# Designing a minibinder for human Stonin-2

Target, Stonin-2 (STON2): EEEITVDVRDEFSGIVSKGDNQILQHHVLTRIHILSFLSGLAECRLGLNDILVKGNEIVLRQDIMPTTTTKWIKLHECRFHGCVDEDVFHNSRVILFNPLDACRFELMRFRTVFAEKTLPFTLRTATSVNGAEVEVQSWLRMSTGFSANRDPLTQVPCENVMIRYPVPSEWVKNFRRESVLGEKSLKAKVNRGASFGSTSVSGSEPVMRVTLGTAKYEHAFNSIVWRINRLPDKNSASGHPHCFFCHLELGSDREVPSRFANHVNVEFSMPTTSASKASVRSISVEDKTDVRKWVNYSAHYSYQVALGSIW

Starting binder: KTKTVKLKVEGMDGPSKEAFRDALKILEALSKLPGVETVRVFIEDGTVYVIYDPSKTSPEEIIKAIEEAGFKAELVSVEEK

This is the structural model for those sequences.
Amino acid sequence: EEEITVDVRDEFSGIVSKGDNQILQHHVLTRIHILSFLSGLAECRLGLNDILVKGNEIVLRQDIMPTTTTKWIKLHECRFHGCVDEDVFHNSRVILFNPLDACRFELMRFRTVFAEKTLPFTLRTATSVNGAEVEVQSWLRMSTGFSANRDPLTQVPCENVMIRYPVPSEWVKNFRRESVLGEKSLKAKVNRGASFGSTSVSGSEPVMRVTLGTAKYEHAFNSIVWRINRLPDKNSASGHPHCFFCHLELGSDREVPSRFANHVNVEFSMPTTSASKASVRSISVEDKTDVRKWVNYSAHYSYQVALGSIW
Amino acid sequence: KTKTVKLKVEGMDGPSKEAFRDALKILEALSKLPGVETVRVFIEDGTVYVIYDPSKTSPEEIIKAIEEAGFKAELVSVEEK
């Protein structure tokens, strides 16, 4: 049976402010992939919510795809697979192509902007370095300013959340590689004997606590990594913050840098949505009237939370 | 303030390469006419909706532009939006 699938993937990158995570700079790269099973020489047309064609559409009513947004977006720096007729695009903004048969390929990519004013959650972070002692705390809250968070019935999760706290290489030998399970409050394995103030036998061993997910040092990233499978969690809907805490005591003051890292890295994916509101408005296949048509959306976010100048 | 004119273009009756190319010619012709804001062409039956500025153009001028591009068009209705 004949079908065509259009995958729209947004990649958000940027830098946000320390406290309220205001977006300081960003861009979105959108990639569109095609997988088709069409008999004969199939000529296809793809209609996007490109603001340069707003309302100037040539359609069959059967080719119109379900509405996902009322917004029209700017497409910058469009790049195309060789199967796209670029002269037609240049002259008329029509995306006309003959897809590769039964082979998933990137039809096009372009740059655009984030369609929201805020990100799905905020991450507040406080750090201190005092002699040989380092302390990091973060508070994660779902943002009510993000459209998908306002209605539980239409809420789209953030999946595979990864928050990375870069750690100077001098400290790596002192970390234990234990995960910390989420608990009712900030808790972790605590060496009560060492904290009794007698010795520093376990003074190089970090204490890490999370209220959701896990935290451990990951050599692949040279970072302490806080991982959360899915947001929001049950408790997120009540406005409850999710917390990270890390305290470590280095064994020598010659190993302690004068400040903590300048940023924290945040990464996650959101299924079934786009960061830019890029949207497929129509899919046409020449001389065919009975083609199954599918559109999938996803977004990946990777950005830095600026910790600012500590000094 | 804009108006919408609905037109019927003769000879468009389905999803063919010729119908798409004809629709492109109509869209290109109307894009050159001052006062035309948007054009939507339904190629299965030749229905064309044009949103325009009545201080700059008229349904008569829109039809004339389509006819100069080589197509016959009939006025169906005019609506104010």

Every structure and binding outcome here is predicted by computation rather than measured.

## 1. K6E/L24M/T38Y

Problem: Imagine a variant that differs from the starting binder only by K6E/L24M/T38Y. How would its affinity compare?

Solution: Predicted affinity is lower. Originally, the binder's L24 in helix 1 rests against target I58, T38 in strand 2 meets target G55, and K6 in strand 1 has no steady contact. The variant cannot be placed reliably, so contacts cannot explain the loss. The starting binder remains the working design.

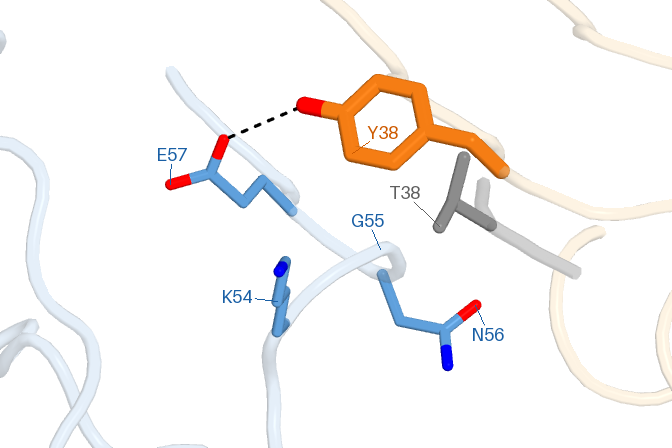
T38Y near target G55, N56 and E57, with the old side chain gray, the new one orange and target residues blue. In every panel, a dashed line is a polar contact in that particular model; the text follows the consensus of the predictions, so the two can differ.

## 2. L24F/T38S

Problem: What is the expected affinity change for L24F/T38S?

Solution: A predicted decrease, so neither replacement is kept. A rigid aromatic ring may fit poorly where leucine meets target I58, and serine removes a methyl group beside target G55. With no dependable model of the complex, the cause stays open.

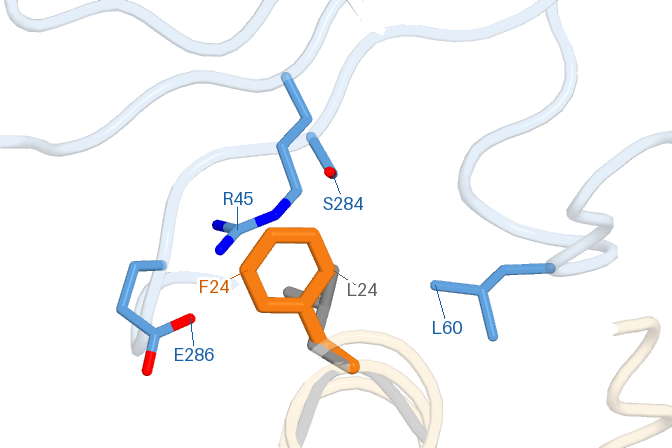
L24F with target R45, L60, S284 and E286, the old binder overlaid on the new pose.

## 3. K17R/L27M/T38S

Problem: What is the effect of K17R/L27M/T38S on binding?

Solution: Strongly positive in the prediction, making this the working design. In binder helix 1, R17 keeps its contact with target E286, adding a backbone hydrogen bond there and a salt bridge to target E43. The flexible M27 reaches target E57 as well as N56 and I58, while S38 still meets target G55. The added contacts may help, but no single replacement can take the credit.

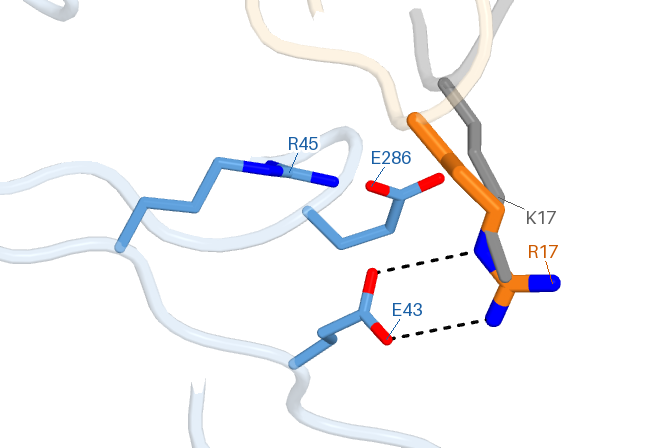
K17R beside target E43, R45 and E286.

## 4. S16Q/F42T

Problem: Which direction does binding move with S16Q/F42T?

Solution: Predicted binding moves sharply downward, and both are dropped. Binder loop residue S16 only grazes the target, whereas Q16 contacts target L60 and makes a backbone hydrogen bond to E286. In strand 2, T42 keeps target V59 and adds R61. However, target E57 loses its contact with binder M27 and its salt bridge with binder R40, which may outweigh those gains.

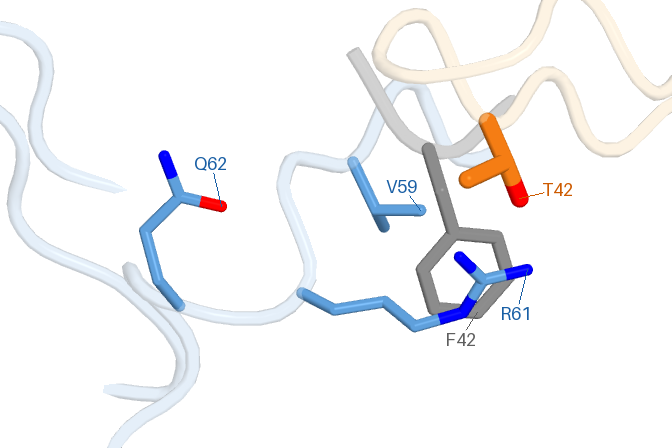
F42T beside target V59, R61 and Q62.

## 5. R17K/F20W/E37K

Problem: Does R17K/F20W/E37K improve binding?

Solution: Yes, slightly, according to the prediction, and all three carry forward. Binder K17 gives up the salt bridge to target E43 but holds E286. In helix 1, the larger W20 ring keeps target R45 and I58 while losing V94. Position 37 in strand 2 only brushes target N56 with either charge. These contacts do not explain the gain.

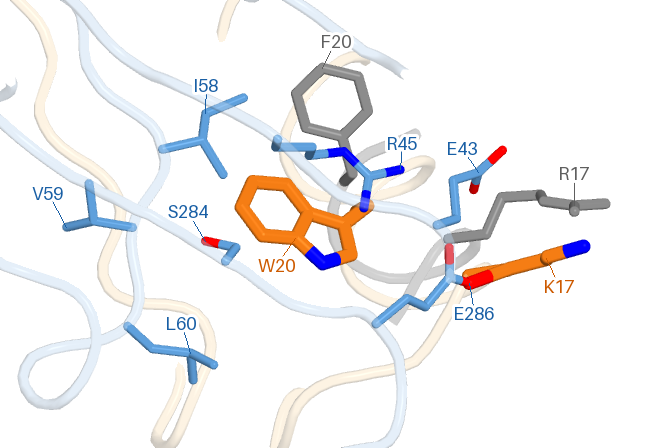
F20W and R17K among target E43, R45, I58 and E286.

## 6. W20F/M27I/V39L

Problem: Suppose the working design changes only by W20F/M27I/V39L. How would its affinity compare?

Solution: Modelled affinity is much lower, so the working design stands. Its W20 and M27 both touch target I58, and V39 in strand 2 makes backbone hydrogen bonds to target N56 and E57. Altered branching at 27 or 39 might disturb this arrangement, but the variant yields no trustworthy placement to check.

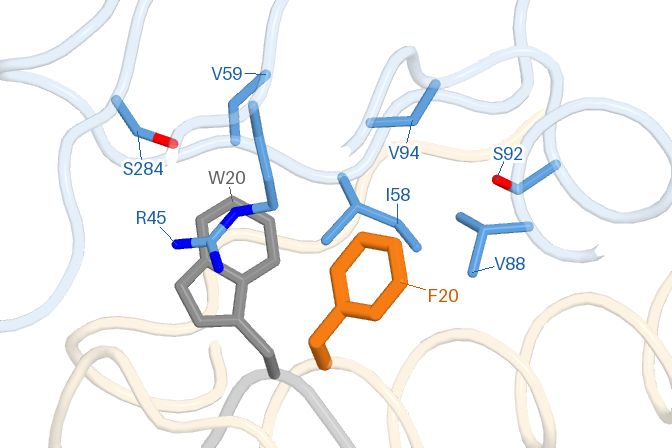
W20F among target R45, I58, V94 and S284.

## 7. P15L/A23W

Problem: What affinity change is expected for P15L/A23W?

Solution: A large predicted decrease, and neither is retained. Binder loop position 15 still meets target L60, and position 23 in helix 1 still meets target I58. Yet binder W20 leaves target R45 and I58 for V88, and K17 trades packing against target E286 for a salt bridge to E43. A second bulky tryptophan may crowd out the first, though losing proline could also matter.

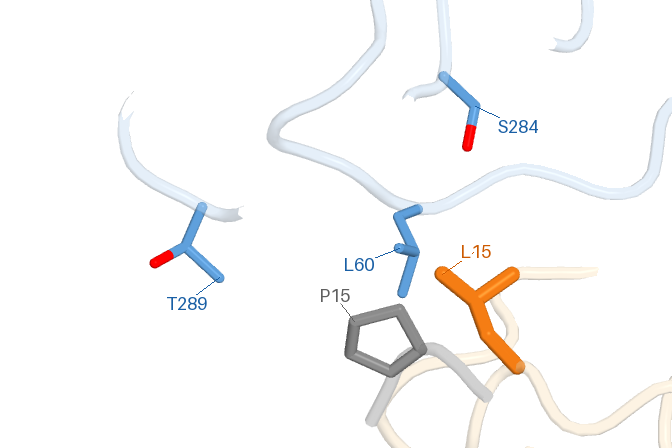
P15L near target L60, S284 and T289.

## 8. K6E/S16T/L24M

Problem: What effect does K6E/S16T/L24M have on binding?

Solution: The computed effect is slightly positive, and all three join the working design. Binder E6 has no steady partner, T16 skims target D287, and M24 takes over leucine's contact with target I58. The benefit may be indirect: binder F42 gains target I64, and binder T47 hydrogen-bonds to target R61. K6E and L24M also appear in variant 1, casting suspicion on T38Y there, although the backgrounds differ.

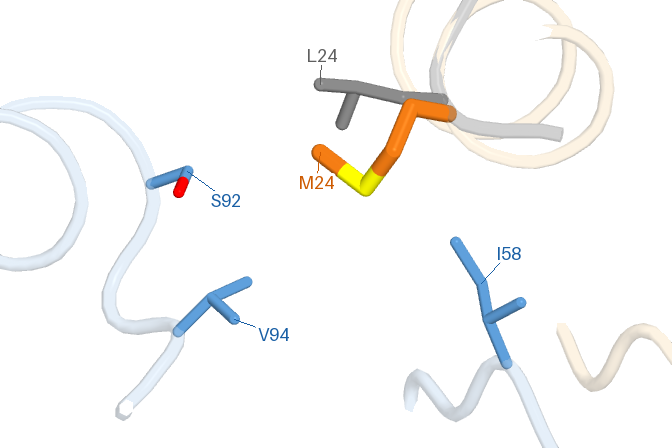
L24M beside target I58, S92 and V94.

## 9. R40K/I43V/E44Y

Problem: Which way does binding move with R40K/I43V/E44Y?

Solution: Steeply downward in the prediction, so the variant is set aside. Binder K40 lacks arginine's salt bridge to target E57 and lies against G55 and P66 instead. In the following loop, V43 preserves the backbone bond to target V59. The uncharged Y44 still touches target R61 but loses glutamate's salt bridge and hydrogen bond to it. Breaking these charge pairs is a plausible cause.

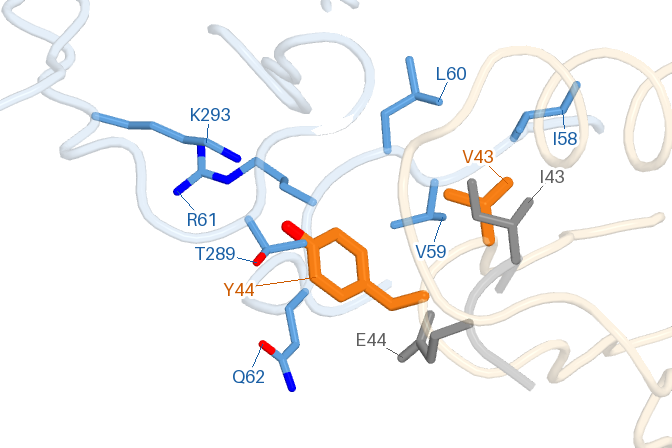
E44Y and I43V near target V59, L60, R61 and Q62.

## 10. D13S/G14L

Problem: Does D13S/G14L improve binding?

Solution: No, predicted binding worsens, and the pair is discarded. Neither binder loop position contacts the target steadily, before or after. Still, binder P15 loses target L60, and T47 loses its hydrogen bond to target R61. Glycine allows backbone shapes that leucine disfavors, so the loop may be reshaped.

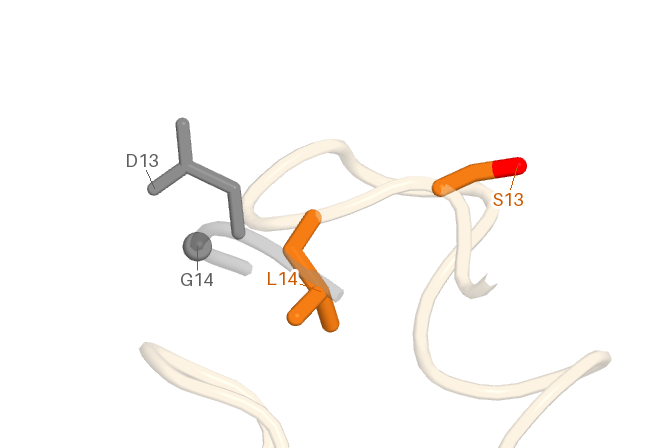
G14L and D13S, with the old binder overlaid on the new pose and no target residue near enough to draw.

## 11. K3V/S31Q/E80T

Problem: Picture the working design with K3V/S31Q/E80T. How would its affinity compare?

Solution: Predicted affinity is slightly higher, and all three are adopted. Binder positions 3 and 80, in strands 1 and 4, remain without steady contacts, while the longer Q31 in helix 1 just reaches target N56. Binder V39 gains a backbone hydrogen bond with target G55, and F42 loses target I64. Extended strand pairing may account for the small gain.

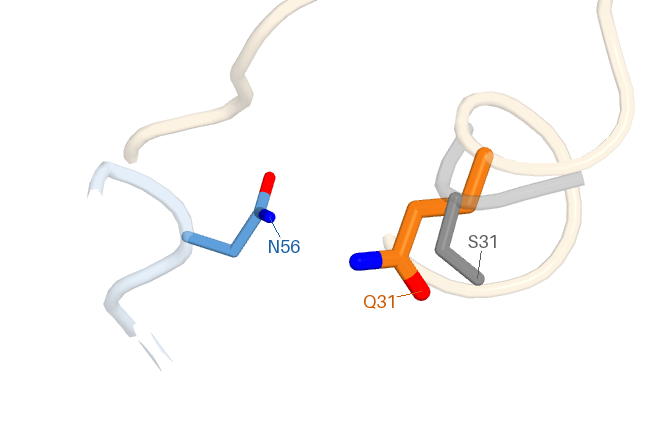
S31Q beside target N56.

## 12. P15E

Problem: What is the expected affinity change for P15E?

Solution: A predicted decrease, so proline stays. Binder P15 nestles against target L60, D287 and T289, with a backbone hydrogen bond to D287. Glutamate keeps only L60 and brings negative charge near target D63 and D287. Repulsion and lost packing probably both contribute.

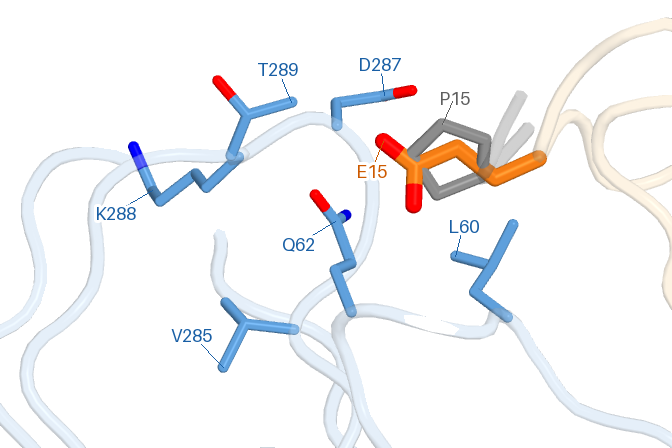
P15E among target L60, D287 and T289.

## 13. V3K/K17R/T80E

Problem: What is the effect of V3K/K17R/T80E on binding?

Solution: Slightly negative as modelled, leaving the working design unchanged. Binder R17 retains lysine's contacts and adds salt bridges to target E43 and E286, while positions 3 and 80 still have no steady partners. The contacts do not account for the decline.

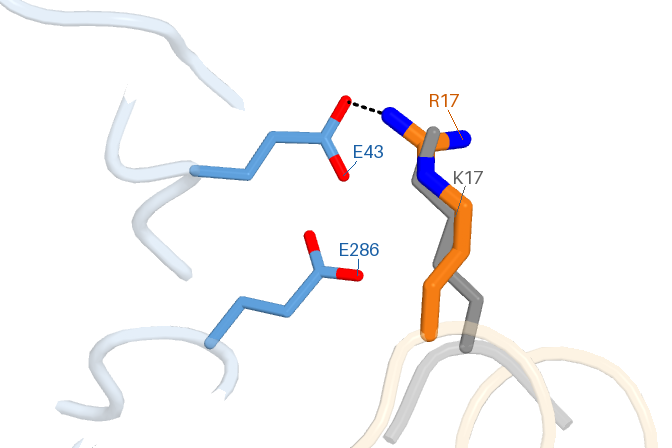
K17R beside target E43 and E286.

## 14. P15Y

Problem: In which direction does P15Y move binding?

Solution: Predicted binding moves downward, so proline is kept. Tyrosine holds target L60 but loses D287 and T289, and binder W20 loses target S284, as it does with P15E. Because an uncharged replacement also fares worse, proline's compact, rigid shape probably matters in itself.

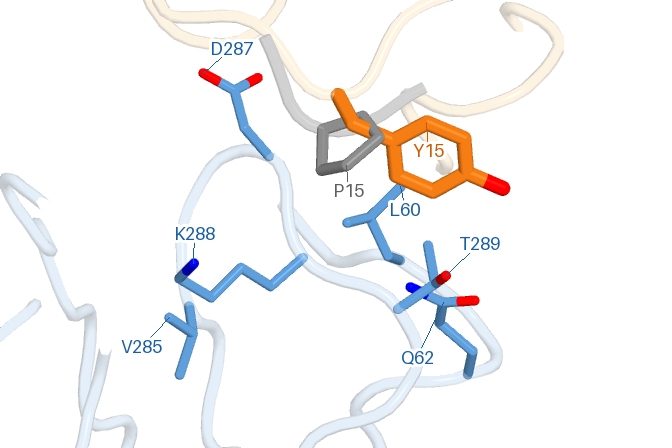
P15Y among target L60, D287 and T289.

## 15. K17R/R21E

Problem: Does K17R/R21E improve binding?

Solution: No, the prediction is roughly neutral, and the working design stays. Binder R17 forms salt bridges with target E43 and E286 but gives up the backbone bond and packing at E286. Position 21 in helix 1 has no steady contact either way. Binder R40 and V41 also lose packing against target E57 and I58 respectively, so gains and losses may cancel.

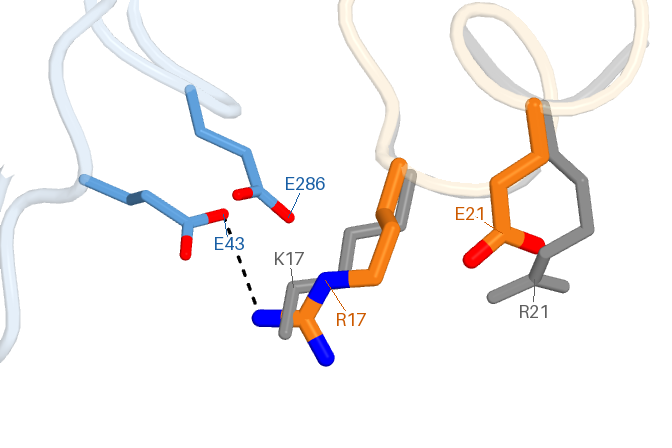
K17R and R21E with target E43 and E286.

## What this target wants

The best design is variant 11, predicted to bind far better than the start. It carries K3V/K6E/S16T/F20W/L24M/L27M/S31Q/E37K/T38S/E80T.

Final binder: KTVTVELKVEGMDGPTKEAWRDAMKIMEALQKLPGVKSVRVFIEDGTVYVIYDPSKTSPEEIIKAIEEAGFKAELVSVETK

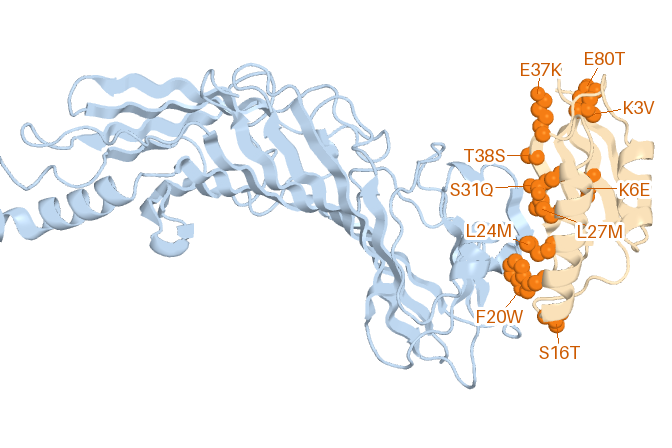
The final complex, with the target pale blue, the binder pale orange and side chains that differ from the start as orange spheres.

The predictions favor a binder whose V39, V41 and I43 pair through their backbones with target G55 to V59, while helix 1 surrounds target I58 with hydrophobic side chains: aromatic W20, small A23, and flexible M24 and M27. They also favor complementary charges, with binder R40 facing target E57 and binder E44 and D45 facing target R61. Binder P15, against target L60, D287 and T289, has the most direct support from single replacements. At binder position 17, lysine appears sufficient for target E286, and arginine's extra salt bridges bring no consistent benefit.

The predictions argue against replacing the binder's P15. More tentatively, because these replacements come in groups, they disfavor losing its G14, F42 or charge pairs at 40 and 44, and placing large aromatic rings at 23, 24 or 38.